# Fitting a nanobody to an addiction module killer protein

The surface this nanobody covers spans two helices, the loop between them and a neighboring strand, mixing small hydrophobic side chains with polar and charged ones. It belongs to a bacterial addiction module killer protein. Every structure and binding change here is a computer prediction rather than a measurement.

Target sequence: MDKRVEVIEALDVYGNSPYQEWFDSLDAVTAARVVVYVERVIQGNHSNVAPIGAGLSEIKMDFGPGHRVYFGTRGKNLMILLGGSGKNGQSKAIASAKRLWKEYMATAKVSRKSK

Starting nanobody: EVQLVESGGGLVQPGGSLTLSCAASGFDFSTAIMAWYRQAPGKKRELVAGINSDGSTSYMDSVKGRFTISRDNAKNSVYLQMNSLRAEDTAVYYCAAIYYVNGNYKLYWGQGTLVTVSS

Backbone model:
């Protein structure tokens, strides 16, 4: 309970965050809702979480066009945001998240640059 | 550190108007997304309106046409103009800030201000 899950965004080899690029494209009410859903997962509420393969998961958000956030974890205390999509872009976004995760695990030091 | 202080709540008659204010400090306000939420007794906290750092606004359907969100970056403040108030708008209204820090977006809440719409 007292040990907080740390959240970071995975960076690609150029130092860009695909999650941030997607998040910055959202309108304000959508962005606010996404952050609340991510906070629920941080607090241990996994009722909207489902696996997507390769050890990764998605947060299914039941508002608007059905947004998804893709993430991986390291241990119990680190959540790594890999991207997001609307309902219609899921297959491409999942493939991209899996690719980014593989890169992240191979170059783990890049994943903690903001710390 | 981060502080969000709402004001302007009170008792108002149906059909009336009220302006809420939220003063922010402890973060880079100009880059933040700001939002208003509300919580009626016995209900879940619900989103009302949001405003991006570039000033673009968005609203939930229940308040479109009646409420207007705005921001003043010089005063580190966000506002909610509420017109044509109804009994169902009675709630504690919360200012929220979403901003990028330490590699992700964080959400912070104010203390809330009570709005009562009653004759």
């Amino acid at each position: 309970m007292d040990k907080r899950v740390e959240v970071i965004e995975a960076l690609d080899v150029y130092g860009n965050s695909p999650y941030q690029e997607w998040f910055d494209s959202l309108d304000a009410v959508t962005a606010a809702r996404v952050v609340v859903y991510v906070e629920r997962v941080i607090q241990g509420n996994h009722s909207n979480v489902a696996p997507i393969g390769a050890g990764l998961s998605e947060i299914k958000m039941d508002f608007g066009p059905g947004h998804r956030v893709y993430f991986g974890t390291r241990g119990k205390n680190l959540m790594i945001l890999l991207g997001g999509s609307g309902k219609n872009g899921q297959s491409k976004a999942i493939a991209s998240a899996k690719r980014l995760w593989k890169e992240y695990m191979a170059t783990a030091k890049v994943s903690r640059k903001s710390k | 550190e981060v502080q969000l202080v709402e004001s302007g709540g009170g008792l108002v008659q149906p059909g009336g108007s009220l302006t809420l204010s939220c003063a922010a400090s402890g973060f880079d306000f100009s880059t933040a997304i700001m939002a208003w939420y509300r919580q009626a007794p016995g209900k879940k906290r619900e989103l009302v309106a949001g405003i991006n750092s570039d000033g673009s606004t968005s609203y939930m359907d229940s308040v479109k046409g009646r409420f207007t969100i705005s921001r003043d970056n010089a005063k580190n403040s966000v506002y909610l103009q509420m017109n044509s108030l109804r009994a169902e708008d009675t709630a504690v209204y919360y200012c929220a800030a979403i901003y990028y820090v330490n590699g992700n977006y964080k959400l912070y809440w104010g203390q809330g201000t009570l709005v009562t719409v009653s004759s």

Numbering runs sequentially along each chain, not by an antibody scheme. Target residues are marked as such, and all others belong to the binder. At the start, the binder's CDR1 and CDR2 loops and nearby framework cover target D27 to R33, while CDR3 reaches both helices and the strand. Each variant applies one or more swaps to the current lead, the best design so far.

## The target helices and their borders

Q: N52 rests against target A28, and L107 against target V35. Does a variant with N52->F and L107->N match, exceed or fall short of the starting design's binding?

A: It is predicted to fall far short, and no reliable bound arrangement emerges. Phenylalanine may crowd the helix, or asparagine may be too polar for its valine neighbor.

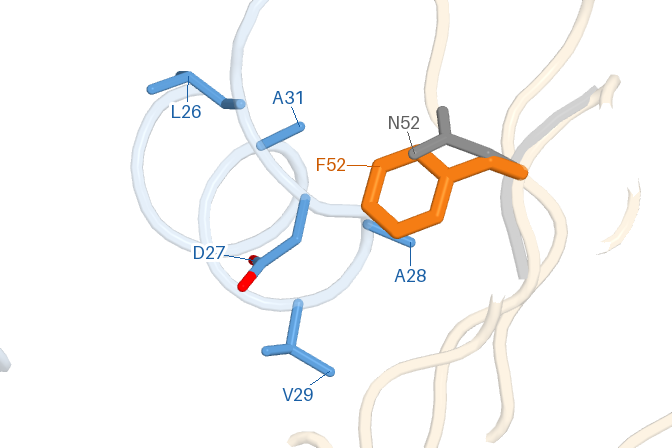
N52->F overlaid on the earlier pose near target D27, A28 and V29, with the old side chain gray, the new one orange and target residues blue. Only one of the repeated predictions is pictured each time, with dashes for its possible hydrogen bonds; some don't hold up in repeat predictions, and the text doesn't count them.

Q: I98, in CDR3, presses on target A32. How does predicted affinity change with I98->P?

A: It falls sharply, and the binder's placement becomes uncertain. Proline restricts the backbone and cannot donate a hydrogen bond, so it may distort the base of the loop.

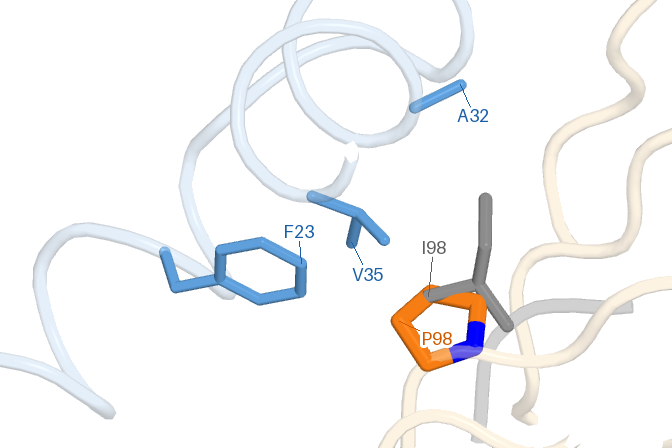
I98->P beside target F23, A32 and V35.

Q: I51 grazes target A28, and N102 grazes target V7. Y100 lies against target E9 and Q20, hydrogen bonding to the glutamate. Do I51->W, Y100->I and N102->Y make the association less stable?

A: Yes, the modelled association is much less stable, with no dependable geometry. Isoleucine cannot replace tyrosine's hydrogen bond, though either new aromatic ring could also be responsible.

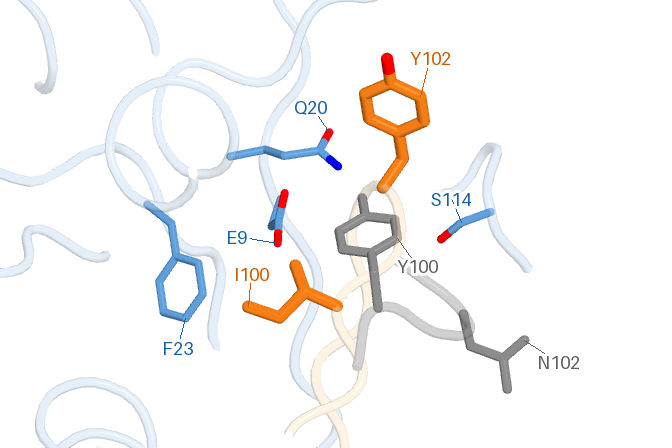
Y100->I and N102->Y overlaid on the earlier pose near target E9, Q20 and F23.

Q: G50, in CDR2, only brushes target A28 and V29. What happens to binding with G50->F?

A: Predicted binding deteriorates badly, and the binder finds no clear seat. Glycine probably lets the helix approach closely, leaving too little room for a ring.

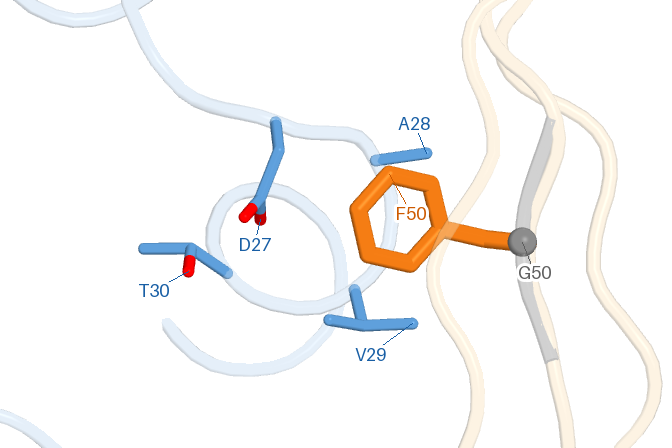
G50->F overlaid on the earlier pose near target A28 and V29.

Q: S58 nestles against target D27 and V29 and hydrogen bonds to the latter's backbone. Does S58->W retain, exceed or fall short of the current lead's binding?

A: It falls far short in the prediction, without a trustworthy pose. Tryptophan likely sacrifices the serine's hydrogen bond while overfilling the space at the start of the helix.

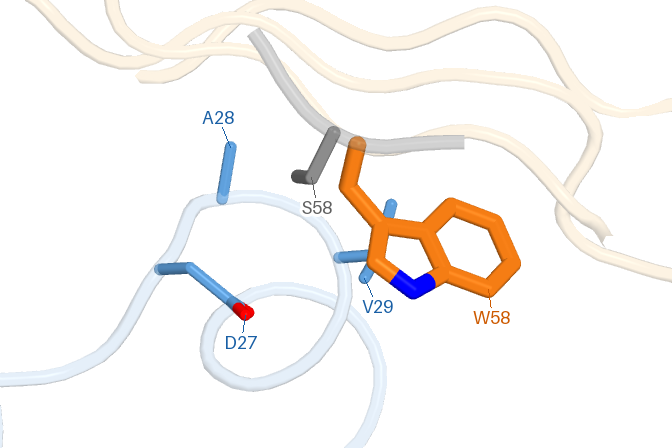
S58->W overlaid on the earlier pose near target D27, A28 and V29.

Q: N52 meets target A28, I98 meets target A32, and G103 skims target I8 and E9. What change in affinity is expected from N52->F, I98->A and G103->H?

A: Predicted affinity drops steeply, and the complex is poorly defined. Alanine may give up useful hydrophobic contact. N52->F has now appeared in two losses, but neither tests it alone.

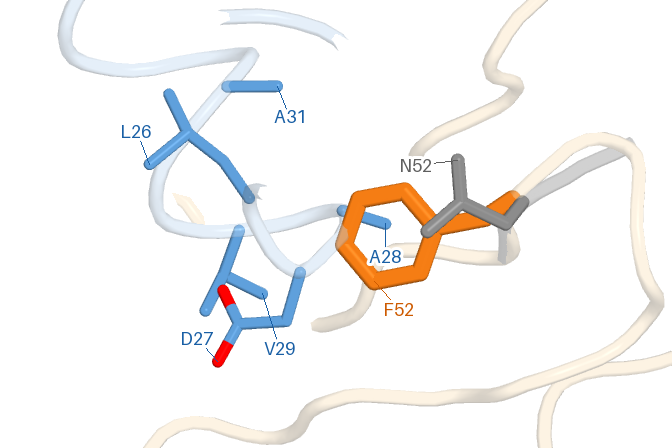
N52->F overlaid on the earlier pose near target L26, A28 and A31.

Q: N52 contacts target A28, N104 touches target V7 and hydrogen bonds to its backbone, and L107 contacts target V35. Do N52->R, N104->V and L107->M make the association less stable?

A: No, the predicted association becomes more stable, and this variant becomes the current lead. R52 still touches target A28, adding a salt bridge to target D24 and a hydrogen bond to the backbone of target L26. V104 stays against target V7 without the hydrogen bond, while M107 spreads across target A32, V35 and V36. The long, flexible arginine and methionine may fit by reaching more surface, but no single swap can claim the gain.

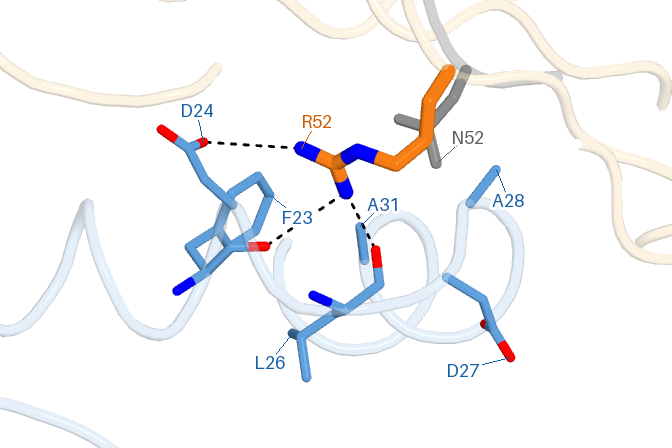
N52->R among target D24, L26 and A28.

## Around target E9 and Q20

Q: Y59 lightly touches target V29, Y100 leans on target E9, and G103 skims target I8 and E9. What happens to binding with Y59->F, Y100->F and G103->I?

A: Binding is expected to deteriorate greatly. F59 remains peripheral, and F100 only grazes target E9 and Q20. I103 gains contact with target V7 and I8, plus a backbone hydrogen bond to target E9. Those additions may not repay the loss of two hydroxyls and glycine's flexibility.

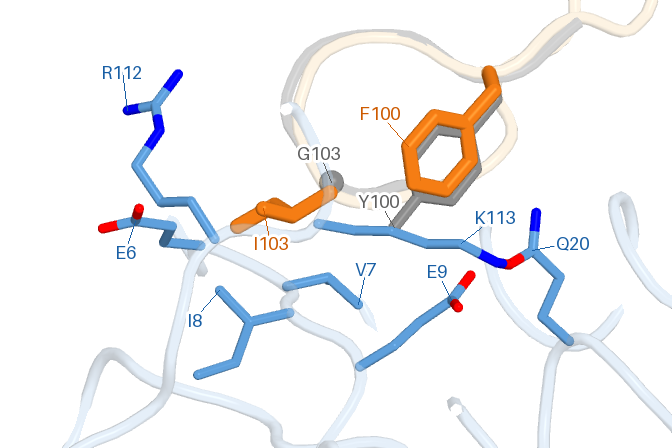
G103->I and Y100->F near target V7, I8, E9 and Q20.

Q: G103 brushes target I8 and E9. Y105 lies on target Q20 and F23 and hydrogen bonds to target Q20 and D24. With G103->E and Y105->W, does binding match, beat or trail the current lead's?

A: It is predicted to trail far behind, with no convincing placement. The new glutamate may repel target E9, and tryptophan lacks tyrosine's hydrogen-bonding hydroxyl.

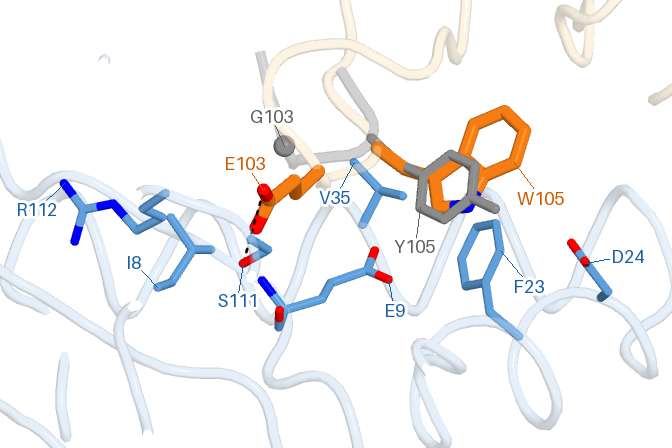
Y105->W and G103->E near target E9, F23 and D24.

Q: The binder's own A32 has no consistent target contact, while Y100 rests on target E9. How does predicted affinity respond to A32->D and Y100->R?

A: It rises, and both swaps join the current lead. R100 forms a salt bridge with target E9 and lies against target Q20, hydrogen bonding to it. D32 makes no steady contact. Elsewhere, I98 picks up target V35, and R52 loses its salt bridge to target D24. Charge pairing at position 100 is the likeliest explanation, although it is not isolated.

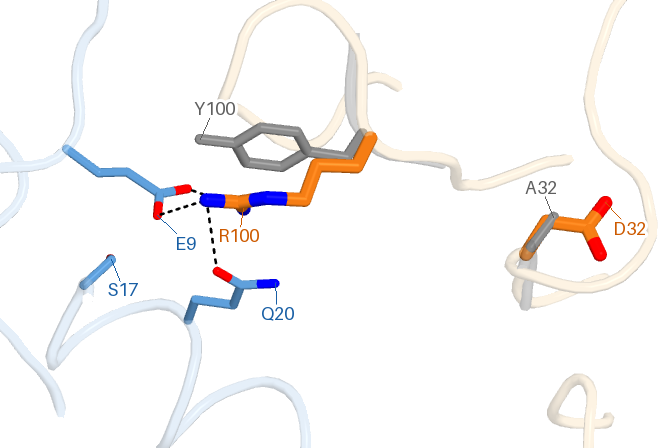
Y100->R and A32->D, shown with target E9, S17 and Q20.

## Between the helix face and the strand

Q: Y59 grazes target V29, and I98 sits against target A32 and V35. Do Y59->T and I98->L destabilize the association?

A: Yes, predicted stability falls markedly. Both new residues keep their predecessors' contacts, but Y105 loses its hydrogen bond to target D24 while gaining contact with target V35. V104 slips off target I8, and M107 off target A32. Even conservative-looking changes in shape may shift the rest of CDR3, though the lost ring at 59 could matter too.

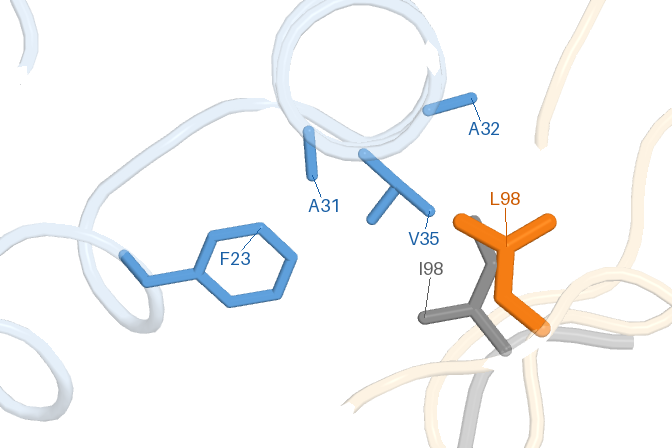
I98->L beside target F23, A32 and V35.

Q: I98 touches target A32 and V35, Y99 has no regular partner on the target, and R100 bonds with target E9 and Q20. What happens to binding with I98->V, Y99->I and R100->Y?

A: Predicted binding deteriorates. V98 keeps only target V35, I99 stays out of contact, and Y100 merely brushes target E9. Y105 gains a hydrogen bond to target Q20, but L47, V104 and M107 each shed contact, and D32 sits near the like-charged target D24. The missing salt bridge and looser packing plausibly both contribute.

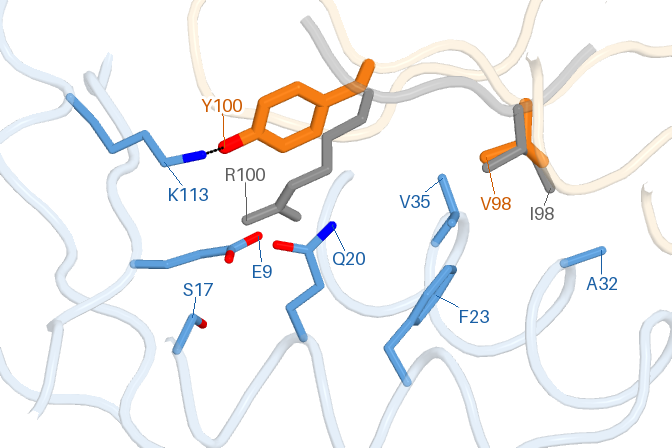
R100->Y and I98->V near target E9, Q20, A32 and V35.

Q: I33 rests on target F23 and A28, R100 engages target E9 and Q20, and G103 just reaches target E9. Does a variant with I33->L, R100->Q and G103->N retain, exceed or fall short of the current lead's binding?

A: Its computed binding falls far short. L33 shifts to target A28, A31 and A32, and N103 skims target I8, E9 and L11. Q100 hydrogen bonds to target E9 and Q20, but is neutral. Losing the charge pair or the contact with target F23 could explain the drop.

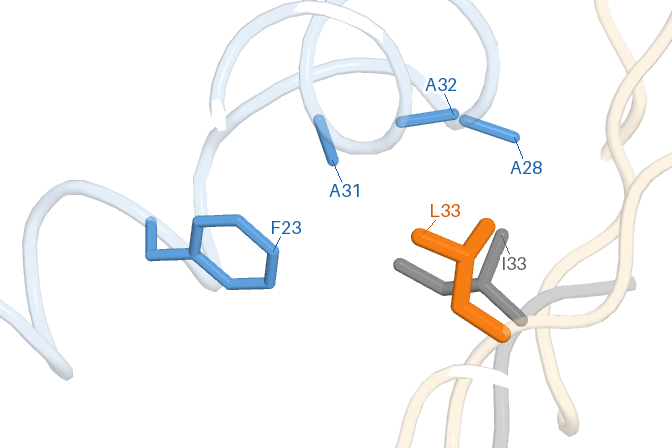
I33->L among target F23, A28, A31 and A32.

Q: G103 makes only glancing contact with target E9. How does predicted affinity change with G103->E alone?

A: It falls. E103 brushes target E9 and L11 without forming a bond. Repulsion between the glutamates is plausible, as is a need for glycine's flexibility, which would fit the losses with every other replacement here.

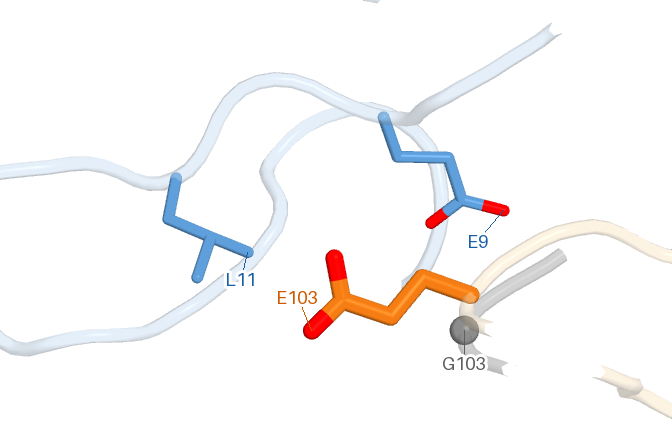
G103->E beside target E9 and L11.

Q: I98 contacts target A32 and V35, R100 bonds with target E9 and Q20, and N102 has no lasting contact. Do I98->V, R100->Y and N102->D make the association less stable?

A: Yes, much less stable in the model. V98 again loses target A32, Y100 hardly reaches target E9, and D102 grazes target V7. Y105 gains interactions with target Q20 and V35, while V104 leaves target I8 and M107 leaves target V36. Removing a positive charge and adding a negative one probably suits this acidic region poorly.

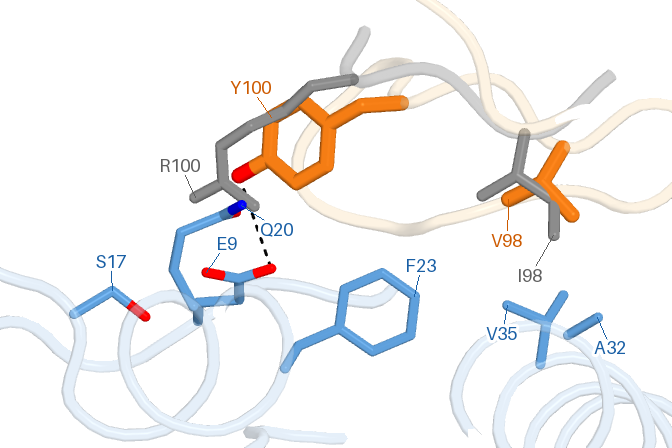
R100->Y and I98->V with target E9, Q20, F23 and V35.

Q: I33 lies against target F23 and A28. R52 touches target D24 and A28 and hydrogen bonds to the backbones of target F23 and L26. What happens to binding with I33->E and R52->G?

A: Modelled binding deteriorates severely, leaving no credible pose. Glutamate puts charge against a hydrophobic patch, and glycine removes arginine's hydrogen-bonding side chain. Either could be costly.

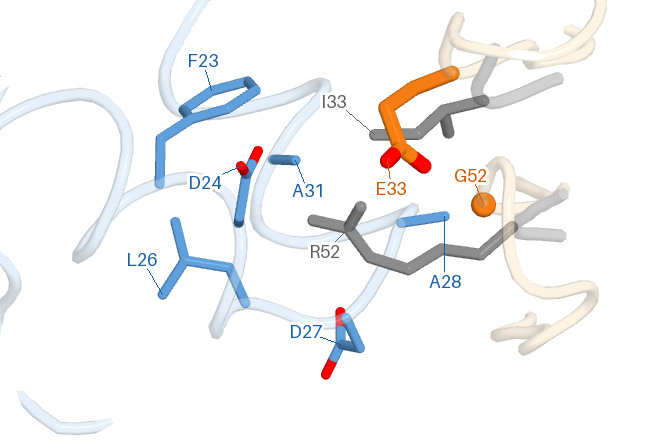
R52->G and I33->E near target F23, D24, L26 and A28.

## CDR3 along the target strand

Q: V104 sits against target V7 and I8. Does V104->T retain, exceed or fall short of the current lead's binding?

A: It is predicted to exceed it, and the swap is carried forward. T104 touches target V7 and E9 and hydrogen bonds to the glutamate, while G103 gains a backbone-to-backbone hydrogen bond with that same residue. Threonine has nearly valine's shape with a hydroxyl replacing a methyl, so it likely preserves the fit while satisfying a polar neighbor. Here the gain belongs to one swap.

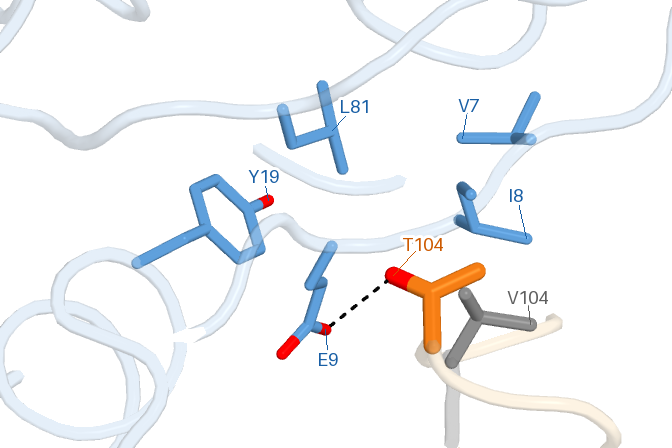
V104->T beside target V7, I8 and E9.

Q: S58 contacts target D27 and bonds to the backbones of target A28 and V29. T104 touches target V7 and bonds to target E9, while Y105 covers target Q20 and F23 and bonds to target D24. How does predicted affinity change with S58->M, T104->V and Y105->M?

A: It plunges, and the binder cannot be placed reliably. Each swap removes a hydroxyl from a hydrogen-bonding residue, which probably weakens several anchors at once.

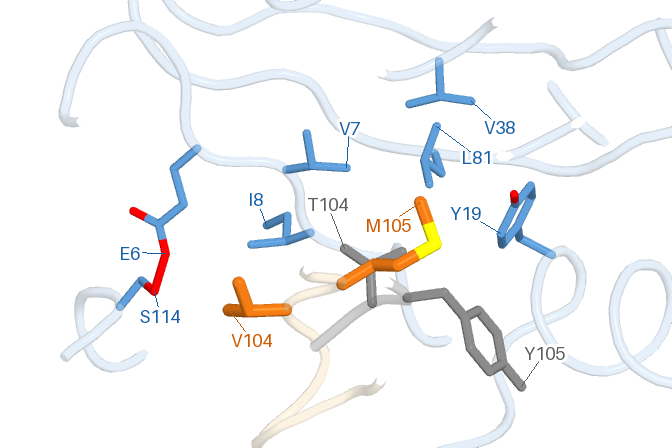
Y105->M and T104->V near target V7, I8 and Y19.

Q: R100 pairs with target E9 and leans on target Q20, N102 skims target V7 and I8, and T104 holds target V7 and E9. Do R100->F, N102->Y and T104->L destabilize the association?

A: Yes, predicted stability drops greatly, and the bound arrangement is unresolved. Phenylalanine and leucine cannot supply the salt bridge and side-chain hydrogen bond to target E9, a likely cause, though Y102 may contribute.

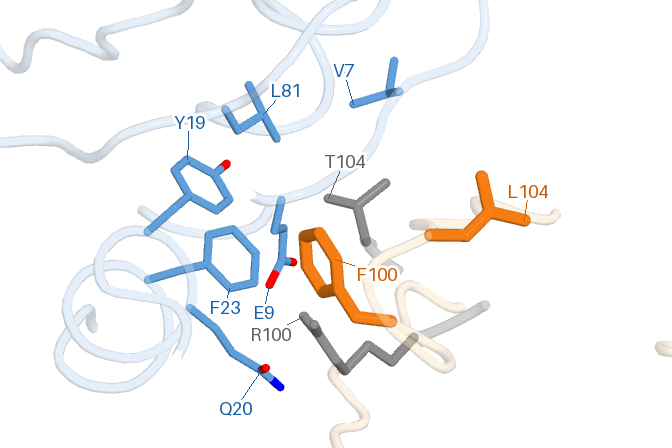
R100->F and T104->L near target V7, E9 and Q20.

## The whole interface

The best design is the V104->T variant, which differs from the start by A32->D, N52->R, Y100->R, N104->T and L107->M. It is predicted to bind far better than the starting nanobody, and its interface is modelled with confidence.

Final nanobody: EVQLVESGGGLVQPGGSLTLSCAASGFDFSTDIMAWYRQAPGKKRELVAGIRSDGSTSYMDSVKGRFTISRDNAKNSVYLQMNSLRAEDTAVYYCAAIYRVNGTYKMYWGQGTLVTVSS

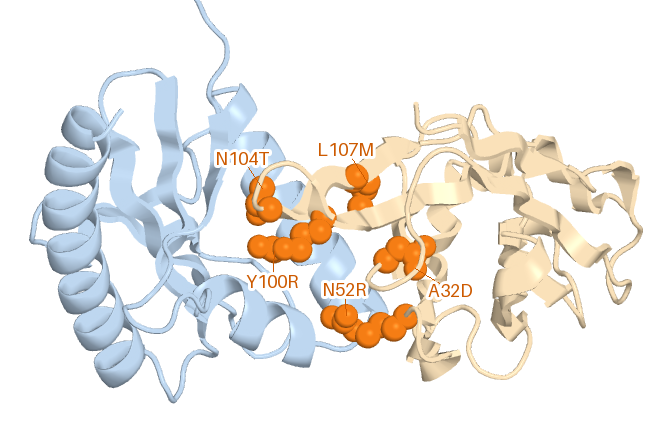
The final complex, with the target pale blue, the binder pale orange and side chains that differ from the start as orange spheres.

Along the strand, the predictions favor polar partners for target E9: a positive arginine at 100, a small hydroxyl-bearing threonine at 104, and glycine at 103 bonding through its backbone. Only the threonine's gain comes from a lone swap. Nearby, they favor tyrosine at 105 to cover target Q20 and F23 and bond to target D24, and arginine at 52 to reach the backbones of target F23 and L26.

On the hydrophobic helix face, the favored design keeps isoleucines at 33 and 98 and lays a flexible methionine at 107 across target A32, V35 and V36. Framework L47 and M60 also touch this helix, although neither is varied. Where the helix begins, small residues fare best, with glycine at 50 and a hydrogen-bonding serine at 58.

The predictions argue most directly against bulky rings at 50 or 58, proline at 98 and glutamate at 103. Combined swaps also warn against removing the charge at 100 or trading the interface's hydroxyls for purely hydrophobic side chains.